The target is the PTS EIIB type-1 domain of the glucose-specific PTS system EIIBCA component from Corynebacterium glutamicum.

Target sequence: MASKLTTTSQHILENLGGPDNITSMTHCATRLRFQVKDQSIVDQQEIDSDPSVLGVVPQGSTGMQVVMGGSVANYYQEILKLDGMKHFA

Starting minibinder sequence: SDEEIKAEIRKIFEKMAREGGVRELLALFASMKESKSKKVRKLGRKAVAIFVELEDIPEFRKLIEKQLQ

Folding the sequences together gives this model.
Amino acid sequence: MASKLTTTSQHILENLGGPDNITSMTHCATRLRFQVKDQSIVDQQEIDSDPSVLGVVPQGSTGMQVVMGGSVANYYQEILKLDGMKHFA
Amino acid sequence: SDEEIKAEIRKIFEKMAREGGVRELLALFASMKESKSKKVRKLGRKAVAIFVELEDIPEFRKLIEKQLQ
């Protein structure tokens, strides 16, 4: 059975447009911080629908921040494990 | 006014960052997001945006990190 950590991480990545749309990923204390190639393909509403996501906040023309709260580091590490994302480590 | 309300919320979050309550605040955001009230969900999104602005300030980022460790 896939964990909630894994399922939410996959859902976030898919709705950011997949690994090919992502140019960088970091995190702060509460937020995953992405830069993307094309903001227009990001489904912000779908990401926001996940119960573990507190909010989605675009930044400039390429930034996309996903607010996870205190467990953000766990989601960051889980996303790094997904296919296509390991090179961001 | 909307600006005055935003300023008051910001002051509350600043105090919580300094004194404690950030974990509880994040739990409140989660609860507001799942409210059946559109008004409450909209207020929650605004509150999250204010919190994001605060966390972008280095002093407050460090205080928030400390509470969440």

All structures and binding effects here are computed, not measured, and may be mistaken.

The first candidate, p.Val52Ala, shortens a binder residue in helix 3 that rests against target Arg31. Following the substitution, the modelled complex is more stable, and this becomes the running best. Ala52 only grazes target Arg31 and Val57, while binder Glu55 gains packing with target Ala29 and binder Asp56 hydrogen-bonds to target Gln59. A smaller side chain may let the helix settle closer.

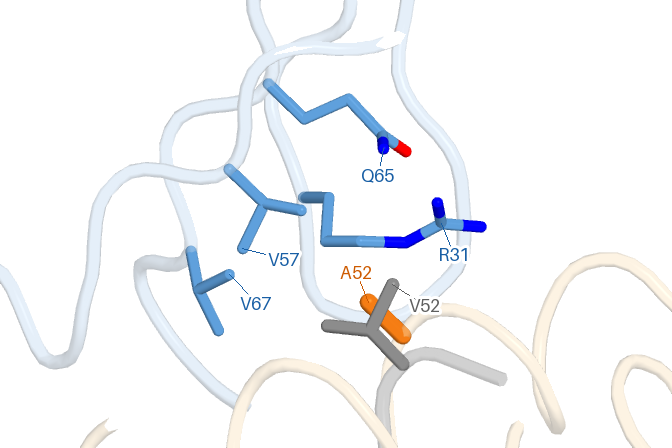
p.Val52Ala near target Arg31, Val57, Gln65 and Val67, with the old side chain gray, the new one orange and target residues blue. In every panel, a dashed line is a polar contact in that particular model; the text follows the consensus of the predictions, so the two can differ.

Next, p.Ala52Trp replaces that lightly touching methyl group with an indole. The mutant looks like a large step backward in predicted binding. No reliable binding mode emerges, plausibly because the ring has no room.

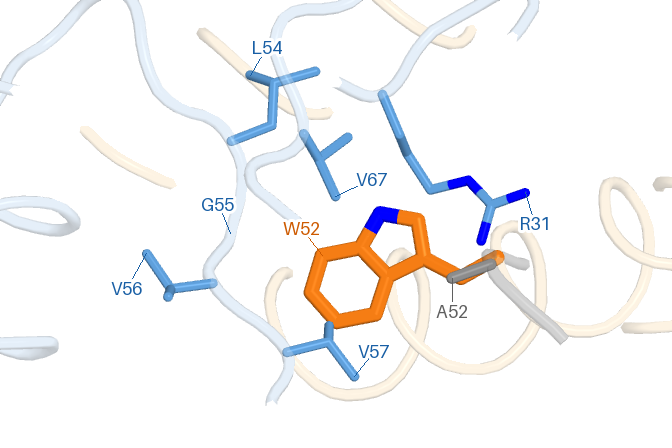
p.Ala52Trp near target Arg31, Leu54, Val57 and Val67.

Binder Asp56 forms salt bridges with target Arg31 and Arg33 besides its bond to Gln59, and p.Asp56Val makes it nonpolar. Predicted binding trails that of the running best by a wide margin. Val56 merely brushes target Arg31, Gln59 and Gln65, and the lost charge pairing is the likely cost.

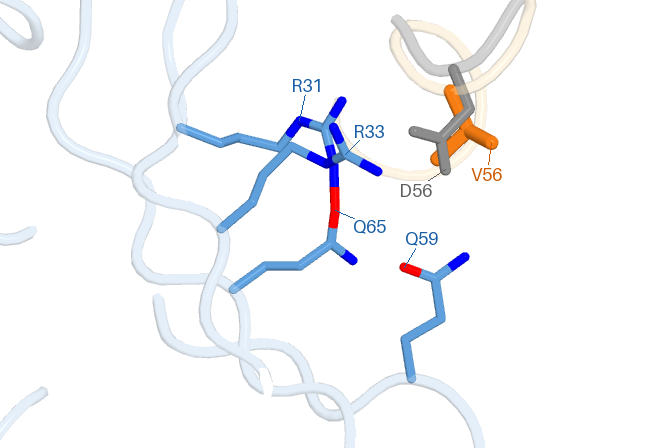
p.Asp56Val near target Arg31, Arg33, Gln59 and Gln65.

With p.Asp56Leu, a longer hydrophobe replaces the same arginine-binding aspartate. The swap is expected to leave a much weaker binder. Leu56 does lie against target Arg31, but packing apparently cannot stand in for the salt bridges.

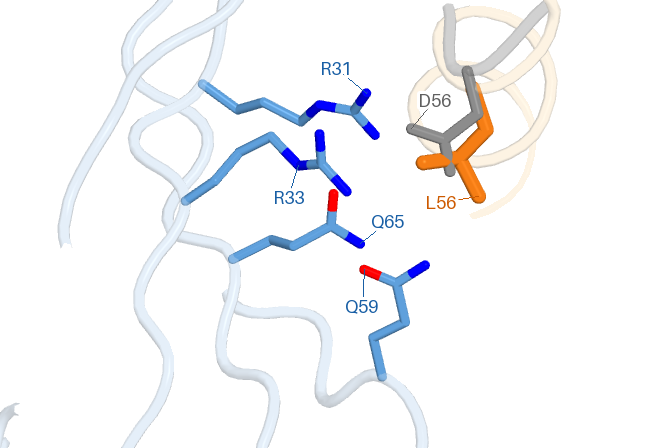
p.Asp56Leu near target Arg31, Arg33, Gln59 and Gln65.

In binder helix 2, p.Leu26Ile reshapes a side chain nestled against target Thr30, Leu54 and Gly69. In silico, affinity declines relative to the running best. Ile26 only skims those residues, and binder Phe51 loses its packing with target Thr30. Branching nearer the backbone probably fits this surface less well.

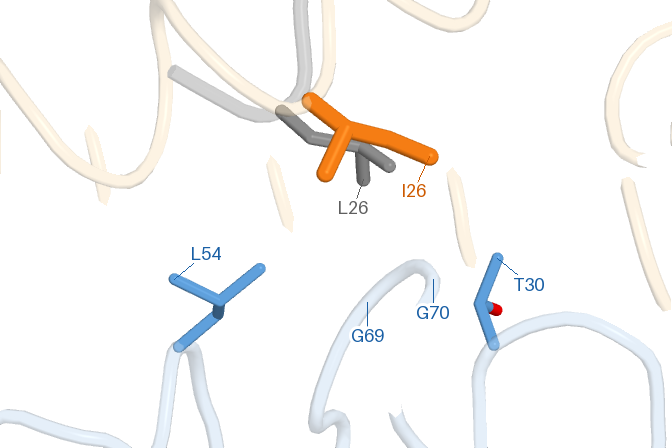
p.Leu26Ile near target Thr30, Leu54, Gly69 and Gly70.

The candidate p.Asp56Gln puts a neutral amide in place of the carboxylate that engages target Arg31, Arg33 and Gln59. Following this change, the complex is predicted to be far less stable. The binder cannot be placed with confidence. Taken with valine and leucine, this suggests that the site needs aspartate's charge, and perhaps its length.

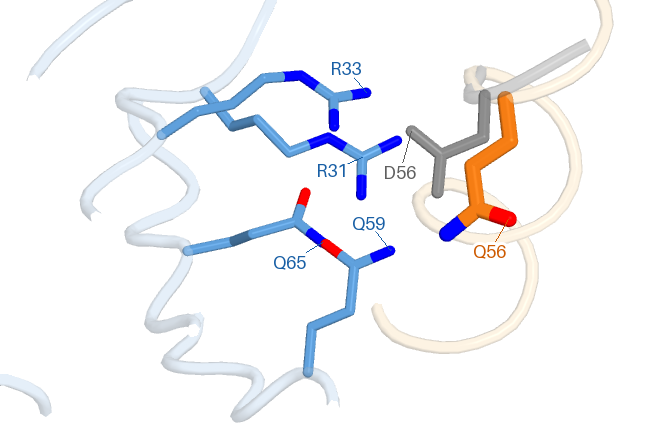
p.Asp56Gln near target Arg31, Arg33, Gln59 and Gln65.

Binder Val48 sits against target Val67, and p.Val48His exchanges it for an imidazole side chain. In the model, this mutant looks like a major setback. There is no dependable structure to inspect, but a larger, polar ring probably suits this hydrophobic contact poorly.

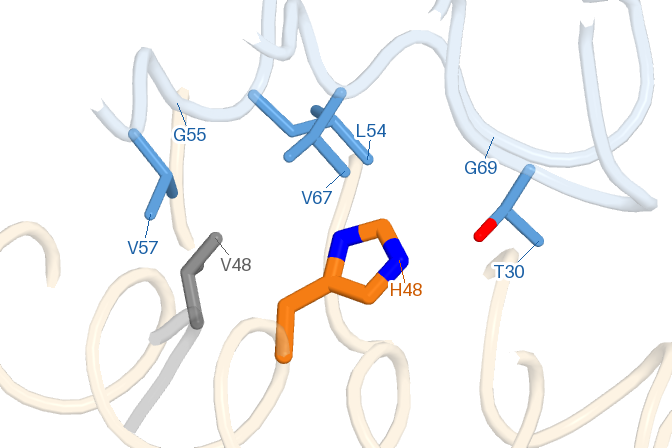
p.Val48His near target Leu54, Val57 and Val67.

With p.Leu26Met, an unbranched chain replaces the leucine lying on target Thr30, Leu54 and Gly69. Predicted binding resembles that of the running best, and leucine stays. Met26 keeps the same partners, so its flexibility may allow a fit that isoleucine cannot manage.

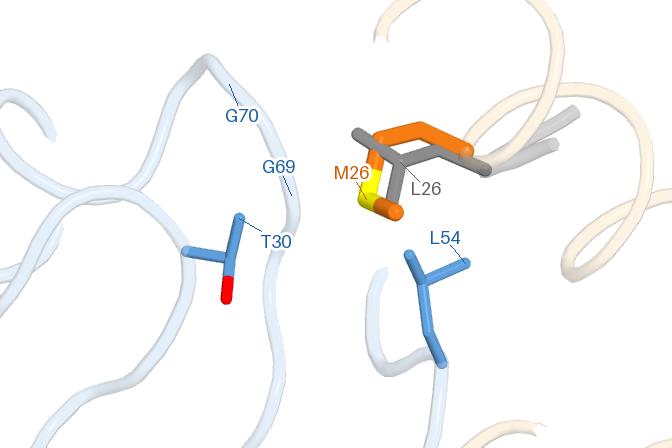
p.Leu26Met near target Thr30, Leu54, Gly69 and Gly70.

The pair p.Leu26Ser + p.Glu55Gly changes that leucine together with binder Glu55. The glutamate lies along target Cys28 to Arg31, hydrogen-bonds to the Ala29 and Thr30 backbone and the Thr30 side chain, and forms a salt bridge with Arg31. Swapping in both is predicted to weaken binding greatly. Ser26 hydrogen-bonds to the backbone of target Gly69, while Gly55 hardly reaches the target loop. Losing the glutamate's network is a likely cause, though the two effects cannot be separated.

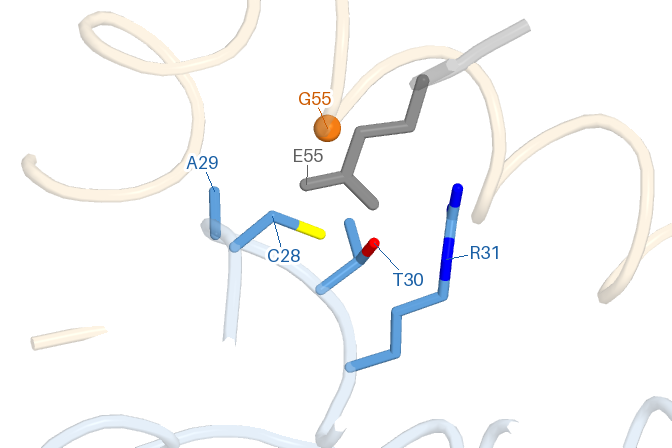
p.Glu55Gly near target Cys28, Ala29, Thr30 and Arg31.

In binder helix 3, p.Lys46Arg alters a residue with no lasting target contact. Computed affinity is on par with the running best, and the substitution is not kept. Arg46 also stays off the target, so preserving the charge here presumably changes little.

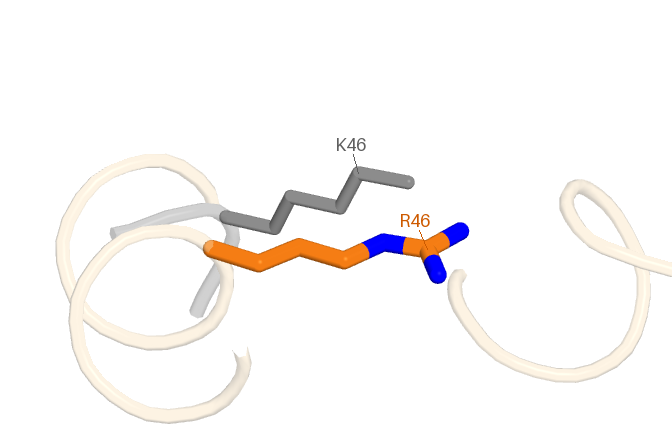
p.Lys46Arg, with no target residue close enough to draw.

The substitution p.Ile57Lys puts a charge on a binder loop residue that has no steady partner on the target. Following it, the modelled complex is more stable, and this becomes the running best. Lys57 has no steady partner either. Binder Val48 now meets target Leu54 and binder Leu68 meets target Ala29, while binder Lys33 and Glu55 lose some packing. These shifts do not clearly explain the gain.

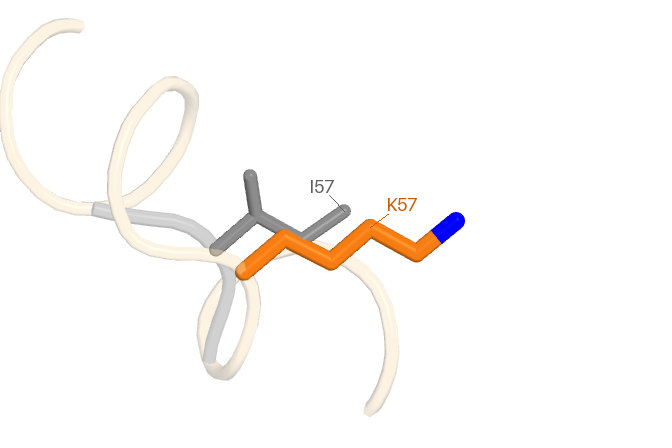
p.Ile57Lys, with no target residue close enough to draw.

Binder Ala30 just grazes target Leu54, and p.Ala30Trp greatly enlarges it. The mutant looks like a step backward in predicted binding. Trp30 spreads over target Ser52, Val53 and Leu54, but binder Leu26 loses its hold on target Thr30 and Gly69, as does binder Leu68 on target Ala29. The ring may win its contacts by displacing others.

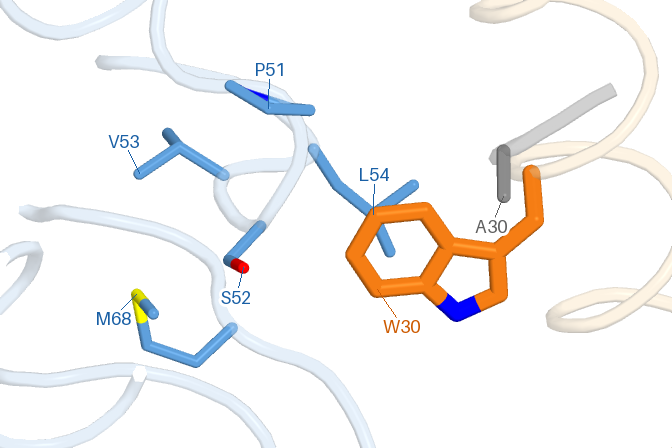
p.Ala30Trp near target Pro51, Ser52, Val53 and Leu54.

With p.Glu55Tyr, a phenol replaces the carboxylate that bonds to target Ala29, Thr30 and Arg31. Predicted binding falls far behind that of the running best. Tyr55 retains the packing and the backbone bond to target Ala29, but loses the salt bridge and the hydrogen bonds to target Thr30. Filling the space is apparently not enough.

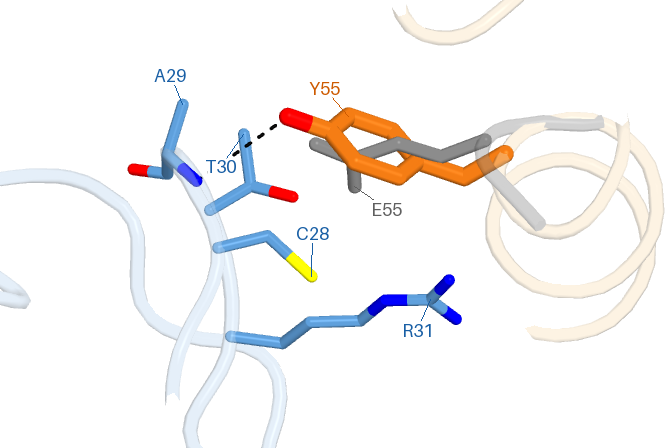
p.Glu55Tyr near target Cys28, Ala29, Thr30 and Arg31.

The pair p.Lys15Glu + p.Lys39Arg changes lysines in binder helices 1 and 3, neither in regular contact with the target. Swapping them in is expected to give a slightly stronger binder, and both join the running best. The new residues also stay clear of the target, while binder Lys33 gains packing with target Pro51. The contacts offer no clear cause, and neither substitution can be credited alone.

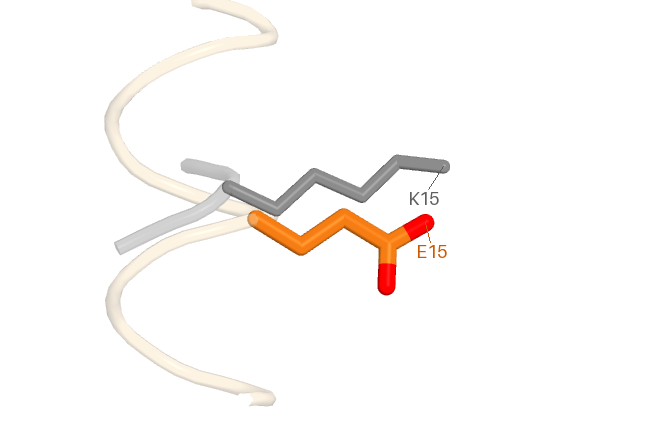
p.Lys15Glu, with no target residue close enough to draw.

In binder helix 2, p.Ala30Leu + p.Glu34Gln alters residues that brush target Leu54 and Pro51, respectively. In silico, affinity drops sharply relative to the running best. Both new side chains only skim target Pro51, binder Lys33 loses packing with target Pro51 and Val53, and binder Arg61 comes near the like-charged target Arg31. Bulk at position 30 may be unwelcome, as with tryptophan, but its effect is not isolated here.

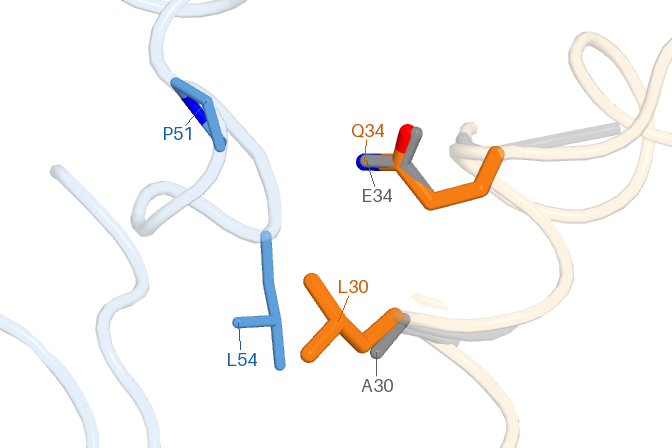
p.Ala30Leu + p.Glu34Gln near target Pro51 and Leu54.

The candidate p.Glu34Tyr changes only the binder glutamate at the edge of target Pro51. Following it, the modelled complex is about equally stable, and the running best stands. Tyr34 lightly touches target Ser49, Asp50 and Pro51. Binder Lys33 and Arg61 shift as in the preceding candidate, so those shifts alone probably do not explain that candidate's decline.

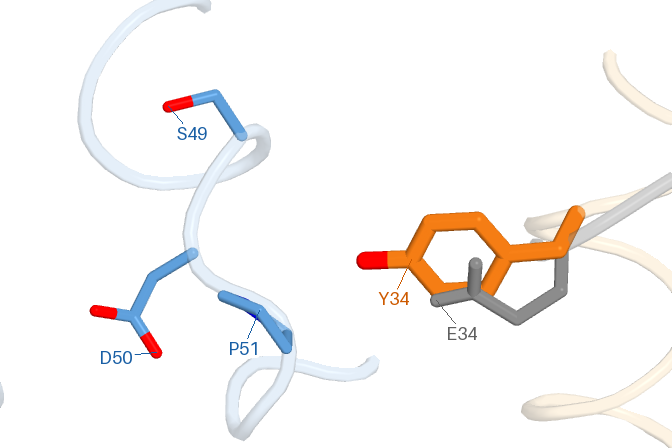
p.Glu34Tyr near target Ser49, Asp50 and Pro51.

Now p.Glu55Tyr is applied to the running best that carries Glu15 and Arg39, again removing the carboxylate held by target Ala29, Thr30 and Arg31. The mutant looks like a large step backward in predicted binding. This time no trustworthy arrangement emerges, consistent with the glutamate serving as an anchor.

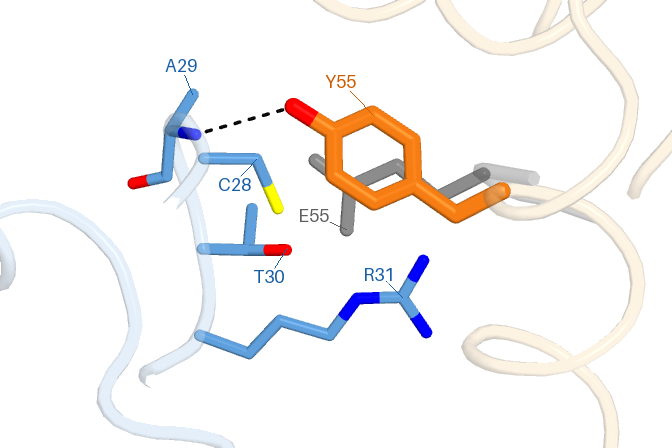
p.Glu55Tyr near target Cys28, Ala29, Thr30 and Arg31.

The best design overall carries p.Lys15Glu + p.Lys39Arg + p.Val52Ala + p.Ile57Lys. Its interface is modelled with confidence, and it is predicted to bind far better than the starting design.

Final sequence: SDEEIKAEIRKIFEEMAREGGVRELLALFASMKESKSKRVRKLGRKAVAIFAELEDKPEFRKLIEKQLQ

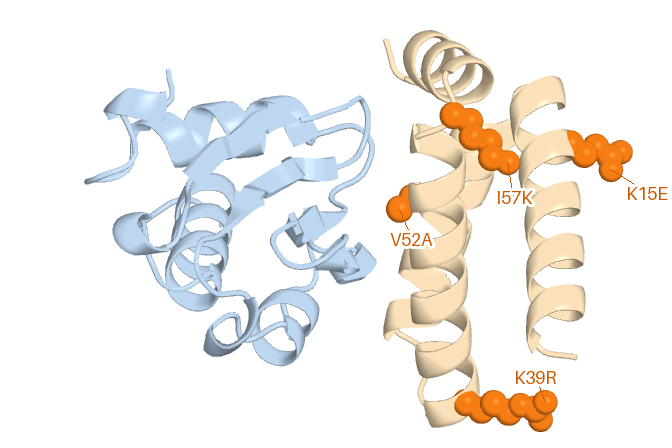
The final complex, with the target pale blue, the binder pale orange and side chains that differ from the start as orange spheres.

The predictions favor acidic anchors on binder helix 3: Glu55 against the target's Cys28 to Thr30 loop and Arg31, and Asp56 paired with target Arg31 and Arg33. Nearby, they favor a small alanine at binder position 52 and nonpolar Val48 against target Leu54 and Val67. Binder position 26 does best with leucine or methionine on target Thr30 and Gly69. Binder Lys33 bonds to the backbone of target Asp48, Asp50 and Val53, and binder Phe51 and Leu68 cover target Thr30 and Ala29, though these three were never varied. Off the interface, lysine at binder position 57 is favored for unclear reasons. The modelled results argue against removing either acidic anchor, and against tryptophan at binder position 52, histidine at 48, isoleucine at 26 and, probably, bulk at 30.